Interviewer: The target is molybdenum cofactor guanylyltransferase from an unclassified Sphingomonas, an enzyme that attaches a guanine nucleotide to the molybdenum cofactor. The sequence may be only one domain of it.
Target sequence: MTRPPRILGAVLAGGASRRFGSDKALVPLNGAPMLDHIVTVLACQVEEVAICGRSWGEFRALPDSTAERIGPLAGLEAALRYAAANGFDGVLTAPVDVVPLPDDLPERLAGSQPKVFEQQWLIGWWPAALHAALTAFLATGDRRWRVWIDRCGATRVAEPRPLHNINTRTDWTAAHAA
The binder is a 68-residue minibinder.
Starting binder sequence: EEEEEEKEEIYIAIQRIKRAIKEFMQFLLKFANDDDDGDDDVKKIVYDVLRKLAEIIYRLDKFYEELQ

This is the structural model for those sequences.
Amino acid sequence: MTRPPRILGAVLAGGASRRFGSDKALVPLNGAPMLDHIVTVLACQVEEVAICGRSWGEFRALPDSTAERIGPLAGLEAALRYAAANGFDGVLTAPVDVVPLPDDLPERLAGSQPKVFEQQWLIGWWPAALHAALTAFLATGDRRWRVWIDRCGATRVAEPRPLHNINTRTDWTAAHAA
Amino acid sequence: EEEEEEKEEIYIAIQRIKRAIKEFMQFLLKFANDDDDGDDDVKKIVYDVLRKLAEIIYRLDKFYEELQ
Repeated sequence: MTRPPRILGAVLAGGASRRFGSDKALVPLNGAPMLDHIVTVLACQVEEVAICGRSWGEFRALPDSTAERIGPLAGLEAALRYAAANGFDGVLTAPVDVVPLPDDLPERLAGSQPKVFEQQWLIGWWPAALHAALTAFLATGDRRWRVWIDRCGATRVAEPRPLHNINTRTDWTAAHAA
Repeated sequence: EEEEEEKEEIYIAIQRIKRAIKEFMQFLLKFANDDDDGDDDVKKIVYDVLRKLAEIIYRLDKFYEELQ
């Protein structure tokens, strides 16, 4: 307990990254795909970065186990199982569409208890020991992130500043041109 | 015996390199996010370098994992 935690950074890049036929992960920001912005900021603050629900570059891909386990909790389950099997203390999750991602997430969220941001619920810390509880939760057929937060007792933490979602290429183009 | 010491030396060297890469990435992120220059072509190059640096960190981890 006296050493820094070994953190798996998990980018939730599955079906939730799509909107109106566009892939949010590919939306350019300053000339780079949005997913690269998330991955590079996360890579600075975690032991390993994994991509849930798709392949991206040479990073470790964590596919969903089945089509029935769709959505961000399926990504979290895959990340927690990998973390538990590979000696990580927990998983730090991030979505593809919150840019810039904070660079001090372990300091704000990591610990013995699960934690999520109050407004950005997909940004959270999940101790590796939660993998079995999440598998059991998903086996009930429920896949709602909000229900999981309440079931596992995650603490809600205030964001360090307002964090904004980039939802469409039009939003990105307007913000970038300003 | 000698293999254990050699693996530890490799691990320490990898951690030093990873730390230096992360520090450089943090510098580049600040550089790219500052709007002083306003040069989109430079920012594109910087983000390409950032992605490659993040992939190198992953490759170093894979290399050490394969030695186990």
What does the site look like?

Designer: It centres on one target helix, with D36, H37, T40, V41, A43 and C44 facing the binder. Around it lie a loop at N30 to A32, a stretch from V46 to V49, and another from W56 to R60, where F59 offers an aromatic surface. Acidic residues are prominent: D36, E47, E48, E58 and, off to one side, D103. R60 is the basic exception. The binder lays two helices across this. All the structures and outcomes we discuss, whether gains, losses or ties, are computational predictions, not measurements.

Interviewer: Start with L29H, in the binder's helix 1. What is the expected binding outcome relative to the parent sequence?

Designer: Likely improved, so H29 joins the parent sequence. The old leucine rests on target V41. The histidine keeps that contact, adds T40, and makes H-bonds to T40's side chain and backbone. My inference is that a polar ring suits this spot because it can satisfy the threonine while still covering the valine.

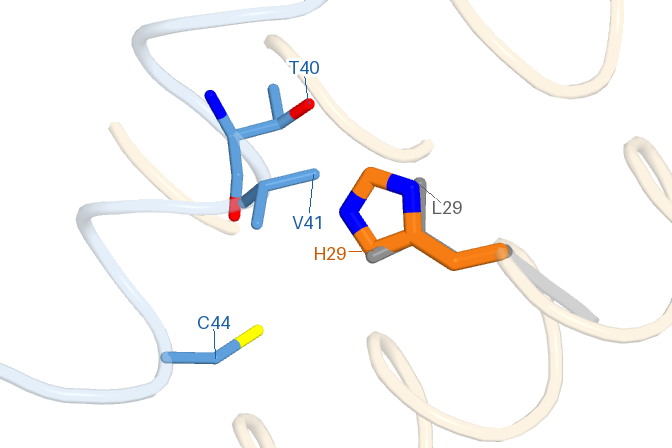
L29H in close-up, with the old side chain gray, the new one orange and target residues T40, V41 and C44 blue. Throughout, dashed lines are the polar contacts of just the one model drawn; a bond that most other predictions lack is treated as absent in the text.

Interviewer: Next is Q26R, on the same helix. Does it help or hurt?

Designer: It helps, by prediction, and R26 is carried forward. Q26 only touches target C44. R26 keeps that contact, H-bonds to the backbone of C44 and D103, and forms a salt bridge with D103. A positive charge reaching an acidic residue is the likely reason.

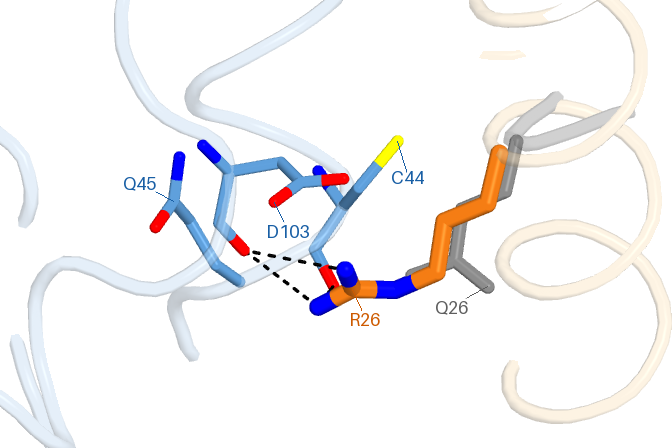
Q26R in close-up, with target residues C44, Q45 and D103.

Interviewer: A54D, in helix 2: keep or toss, binding-wise?

Designer: Toss; predicted binding worsens by a large margin, and A54 stays. In the parent sequence, this small alanine sits against target F59. The mutant gives no modelled pose that can be trusted, so there are no new contacts to read. Perhaps a charged group is simply a poor partner for that aromatic surface.

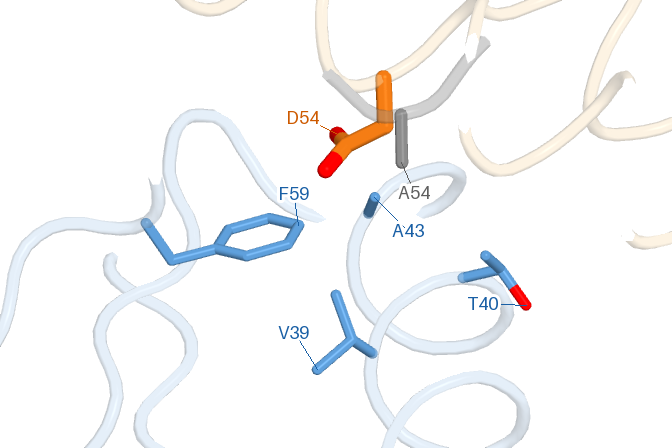
A54D in close-up, with target residues V39, T40, A43 and F59.

Interviewer: Does Y47N, also in helix 2, cost us anything in binding to the target?

Designer: No, it is predicted to gain binding, and N47 enters the parent sequence. Y47 lies across target N30, A32 and H37. N47 gives up much of that surface, keeping A32, but makes an H-bond to the backbone of N30. The inference is that a compact polar side chain suits this loop better than a large ring, even with fewer neighbors.

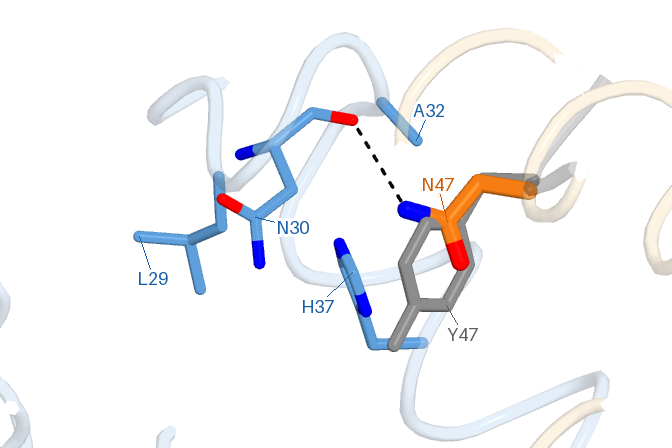
Y47N in close-up, with target residues L29, N30, A32 and H37.

Interviewer: Claim: the L50I mutant is a better binder than the parent sequence. Agree or disagree?

Designer: Disagree; it is predicted to bind far worse, so L50 stays. The leucine packs against target T40. For the isoleucine, the model settles on no dependable pose, so the contacts can't explain the drop. The two side chains match in size and greasiness, which leaves shape as the likely difference.

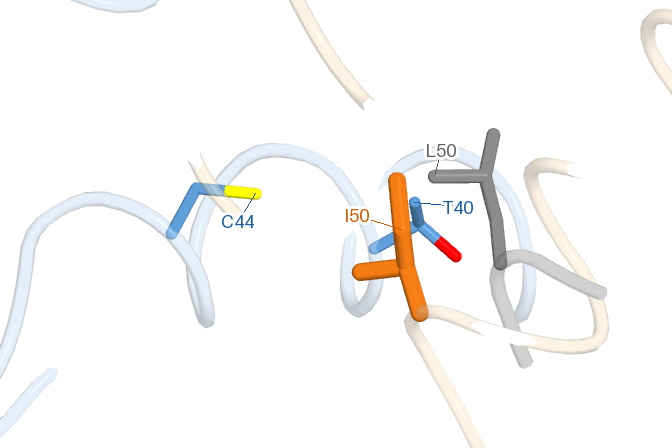
L50I in close-up, with target residues T40 and C44.

Interviewer: K22R keeps the positive charge in helix 1. What is the expected outcome relative to the parent sequence?

Designer: Likely impaired, and K22 is retained. The lysine touches target C44 and H-bonds to the backbone of V46. The arginine still touches C44 and shows H-bonds to the backbone of A43, V46 and E47. That looks richer on paper, so the contacts don't account for the loss. The arginine's larger head may fit less comfortably, but that is a guess.

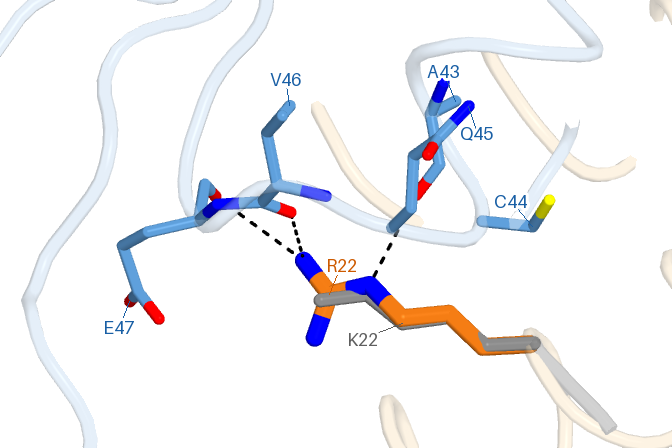
K22R in close-up, with target residues A43, C44, Q45, V46 and E47.

Interviewer: E55K reverses a charge in helix 2. Does it help or hurt?

Designer: It hurts, and the predicted loss is large; E55 stays. This one is surprising, because E55 sits near target E58, a like charge, and a lysine ought to relieve that. Both side chains pack on target F59, but in the mutant the binder's own R51 loses its contact with F59. One possible reason is that the lysine crowds positive charge near the binder's R51 and R59.

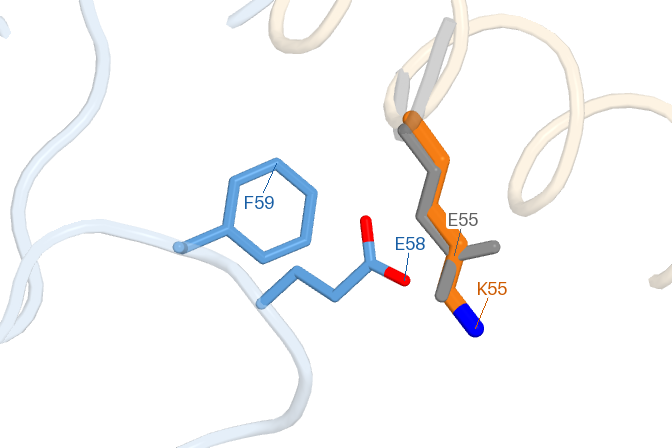
E55K in close-up, with target residues E58 and F59.

Interviewer: R51H, one turn earlier in that helix: keep or toss?

Designer: Toss; predicted binding worsens sharply, and R51 remains. The arginine holds target D36 in a salt bridge and also lies on F59. The histidine still packs on D36 and H-bonds to it, but the salt bridge and the F59 contact are gone. Losing a firm positive charge opposite an acidic residue is the probable cause.

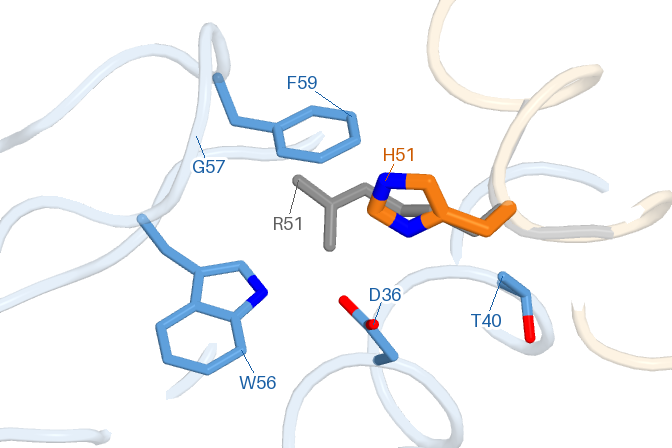
R51H in close-up, with target residues D36, T40, W56, G57 and F59.

Interviewer: Does D61N, further along helix 2, cost us anything in binding?

Designer: No, it is predicted to gain binding, and N61 is carried forward. D61 sits close to target E47, negative beside negative. N61 removes that clash of charge and H-bonds to the backbone of E47. Neutral but polar appears to be what this spot rewards.

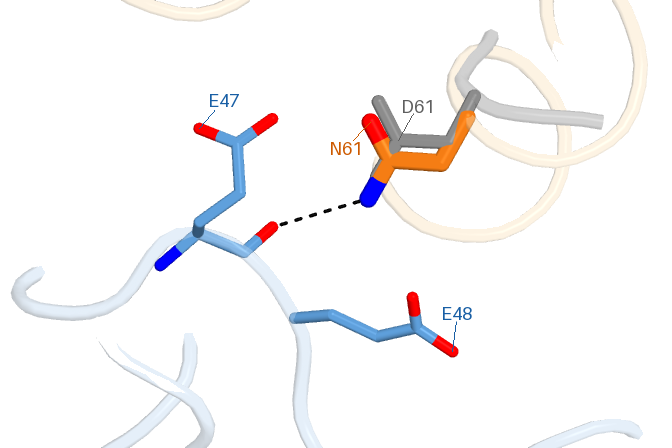
D61N in close-up, with target residues E47 and E48.

Interviewer: Now four mutations together in helix 2: A54N, I57Q, Y58F and R59Q. Claim: this mutant is a better binder than the parent sequence. Agree or disagree?

Designer: Disagree; it is predicted to bind far worse, and none of the four is kept. N54 stays on target F59 and adds an H-bond to T40, while position 57 only grazes A43 before and after. Y58 loses its H-bond to the backbone of target E58 and its packing on F59 and R60, leaving F58 against E58 alone. R59 gives up a salt bridge with target E58, and Q59 holds nothing steadily. That lost charge pairing is a plausible contributor, but the four came as a set, so no single one can be blamed.

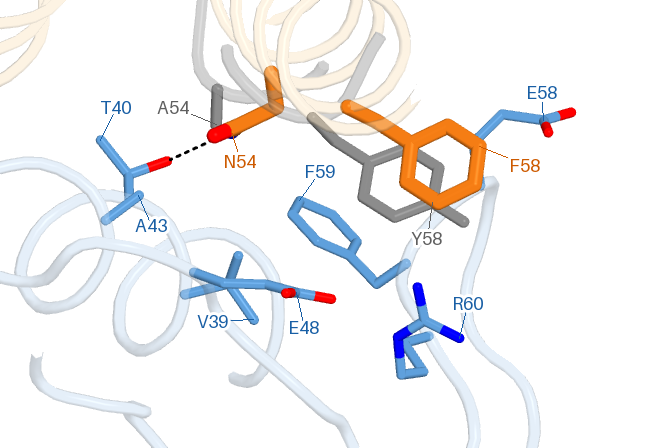
Y58F and A54N in close-up, with target residues including T40, E58, F59 and R60.

Interviewer: Another set: E9K in helix 1, D35N in the connecting loop, and Y58Q and Y64L in helix 2. What is the expected outcome?

Designer: Likely improved relative to the parent sequence, and all four are carried forward. Only position 58 meets the target. Y58 contacts target E58, F59 and R60; Q58 keeps F59 and shifts to E48, packing on it and making an H-bond. Positions 9, 35 and 64 have no steady target contact before or after. Elsewhere, the binder's Q15 picks up an H-bond to target E47. The new polar contact at E48 may help, but the credit can't be divided among the four.

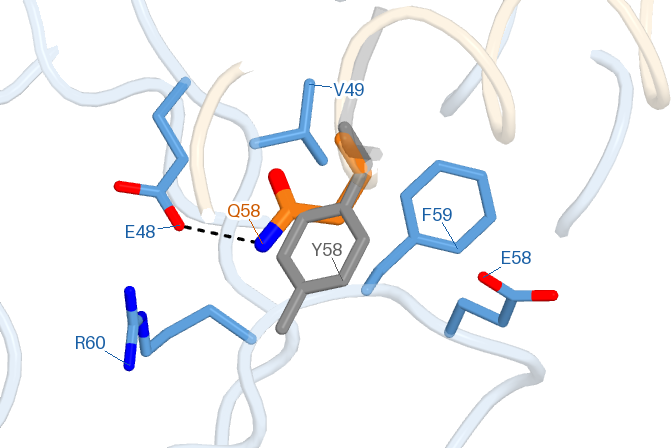
Y58Q in close-up, with target residues E48, V49, E58, F59 and R60.

Interviewer: I57Y, in the middle of helix 2. Does it help or hurt?

Designer: It hurts, with a large predicted loss, and I57 stays. The isoleucine barely reaches target A43. The tyrosine packs on target E47 and H-bonds to it, which sounds attractive. Yet the binder's Q15 loses its H-bond to E47, K22 loses C44 and M25 loses T40. A likely reading is that the bulky ring disturbs neighbors that were already well placed.

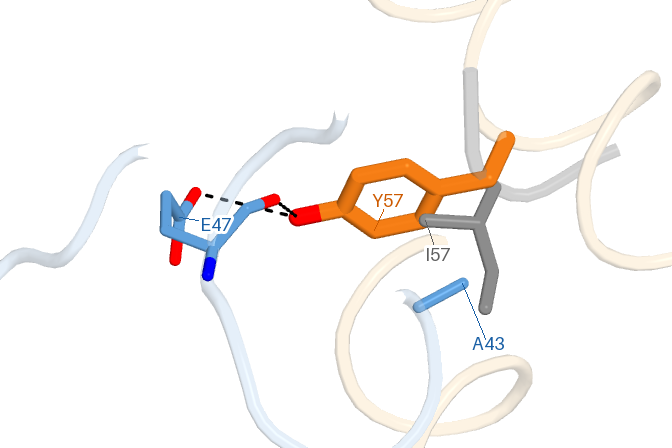
I57Y in close-up, with target residues A43 and E47.

Interviewer: I56L, right beside it: keep or toss?

Designer: Either; predicted binding is about unchanged, so the parent sequence keeps I56. Neither side chain has a steady contact with the target, and one greasy residue replaces another of the same size. A near tie fits that.

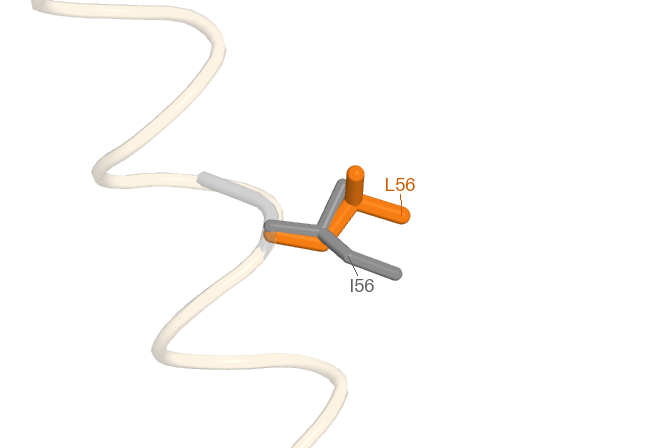
I56L in close-up, with no target residue near enough to be drawn.

Interviewer: Does D40M, near the start of helix 2, cost us anything?

Designer: No real cost; binding is predicted to hold, and D40 stays. The aspartate has no steady partner on the target, while the methionine packs on N30. That extra contact brings no clear gain, perhaps because a greasy side chain finds little to match in a polar asparagine.

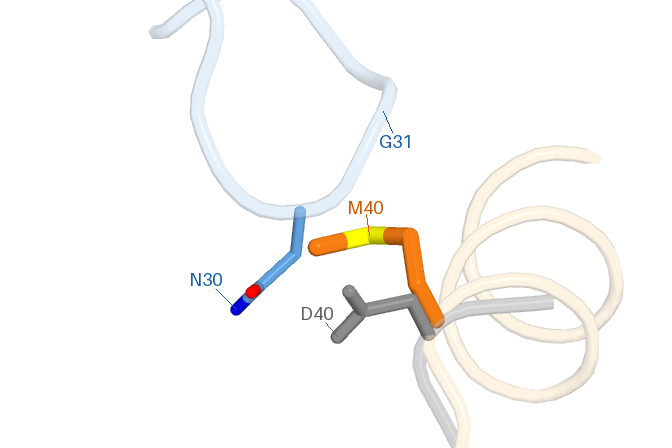
D40M in close-up, with target residues N30 and G31.

Interviewer: Claim: the I45K mutant, also in helix 2, is a better binder than the parent sequence. Agree or disagree?

Designer: Disagree; it is predicted to be about equal, and I45 is kept. Neither residue has a steady target contact. Even a change from greasy to charged seems to matter little to binding at a position the target doesn't meet.

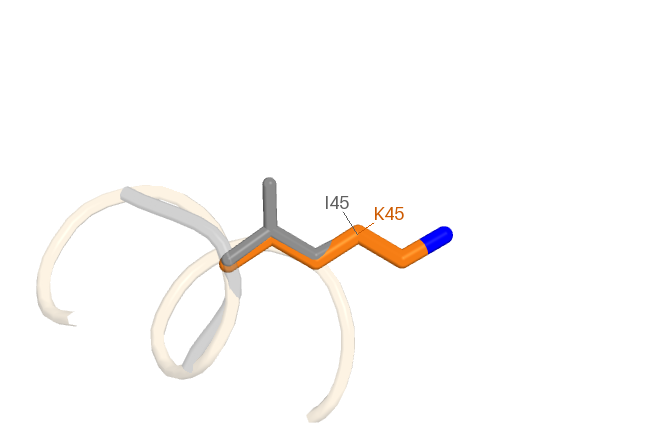
I45K in close-up, with no target residue near enough to be drawn.

Interviewer: R26T returns to a position we have already changed. What is the expected outcome?

Designer: Likely comparable to the parent sequence, so R26 stays. The threonine loses the salt bridge with target D103 and the H-bonds to the backbone of C44 and D103, and only grazes C44. I would have expected a penalty, and the contacts don't explain its absence. The arginine's earlier advantage was over glutamine, in a different parent sequence, so its value here now looks less certain.

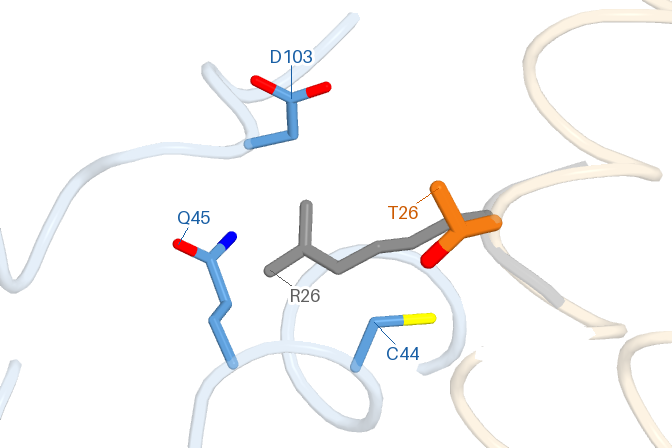
R26T in close-up, with target residues C44, Q45 and D103.

Interviewer: So which design is the overall best?

Designer: The parent sequence as it now stands, carrying L29H, Q26R, Y47N, D61N, E9K, D35N, Y58Q and Y64L. It is predicted to bind far better than the starting design, with a confidently modelled interface.
Final binder sequence: EEEEEEKEKIYIAIQRIKRAIKEFMRFLHKFANDNDDGDDDVKKIVNDVLRKLAEIIQRLNKFLEELQ

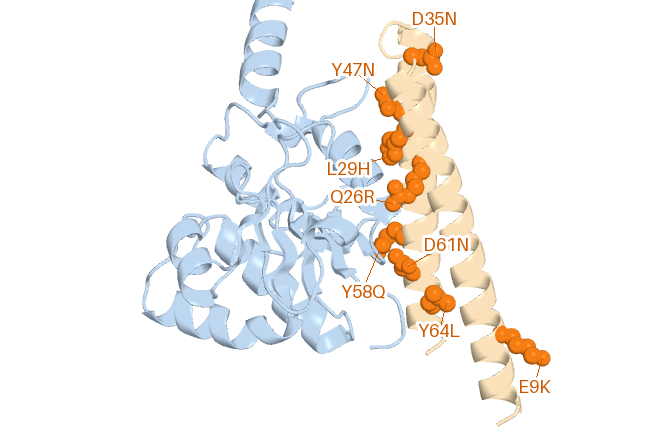
The whole final complex, with the target pale blue, the binder pale orange and the side chains that differ from the start shown as orange spheres.

Interviewer: What does this target want from a binder?

Designer: The predictions favor positive charge opposite its acidic residues. R51 against target D36 is the clearest case, since histidine does far worse there. K18 with target E47 and R59 with target E58 fit the same pattern, though K18 was never varied and R59 changed only within a group. R26 can reach target D103, but threonine does about as well, so that position is tolerant.

Between the charges, the predictions favor close-fitting side chains: leucine at 50 rather than isoleucine, and small alanine at 54, not aspartate, beside target F59. Keep isoleucine at 57, where tyrosine is costly, and lysine at 22, where arginine is worse despite its added H-bonds.

Modest polar groups suit the edges: histidine at 29 facing target T40, asparagine at 47 facing the N30 loop, and asparagine at 61 by target E47. Glutamine at 58 is promising near target E48, but it came with three other mutations.

Avoid an acidic side chain at 61, beside target E47, yet don't turn that into a blanket rule: E55 sits near target E58, and swapping it for lysine is predicted to be very harmful. Nor should contacts simply be counted, because several mutants gain some and still fare worse. Positions 40, 45 and 56 tolerate the single changes tried, so they offer freedom more than binding strength.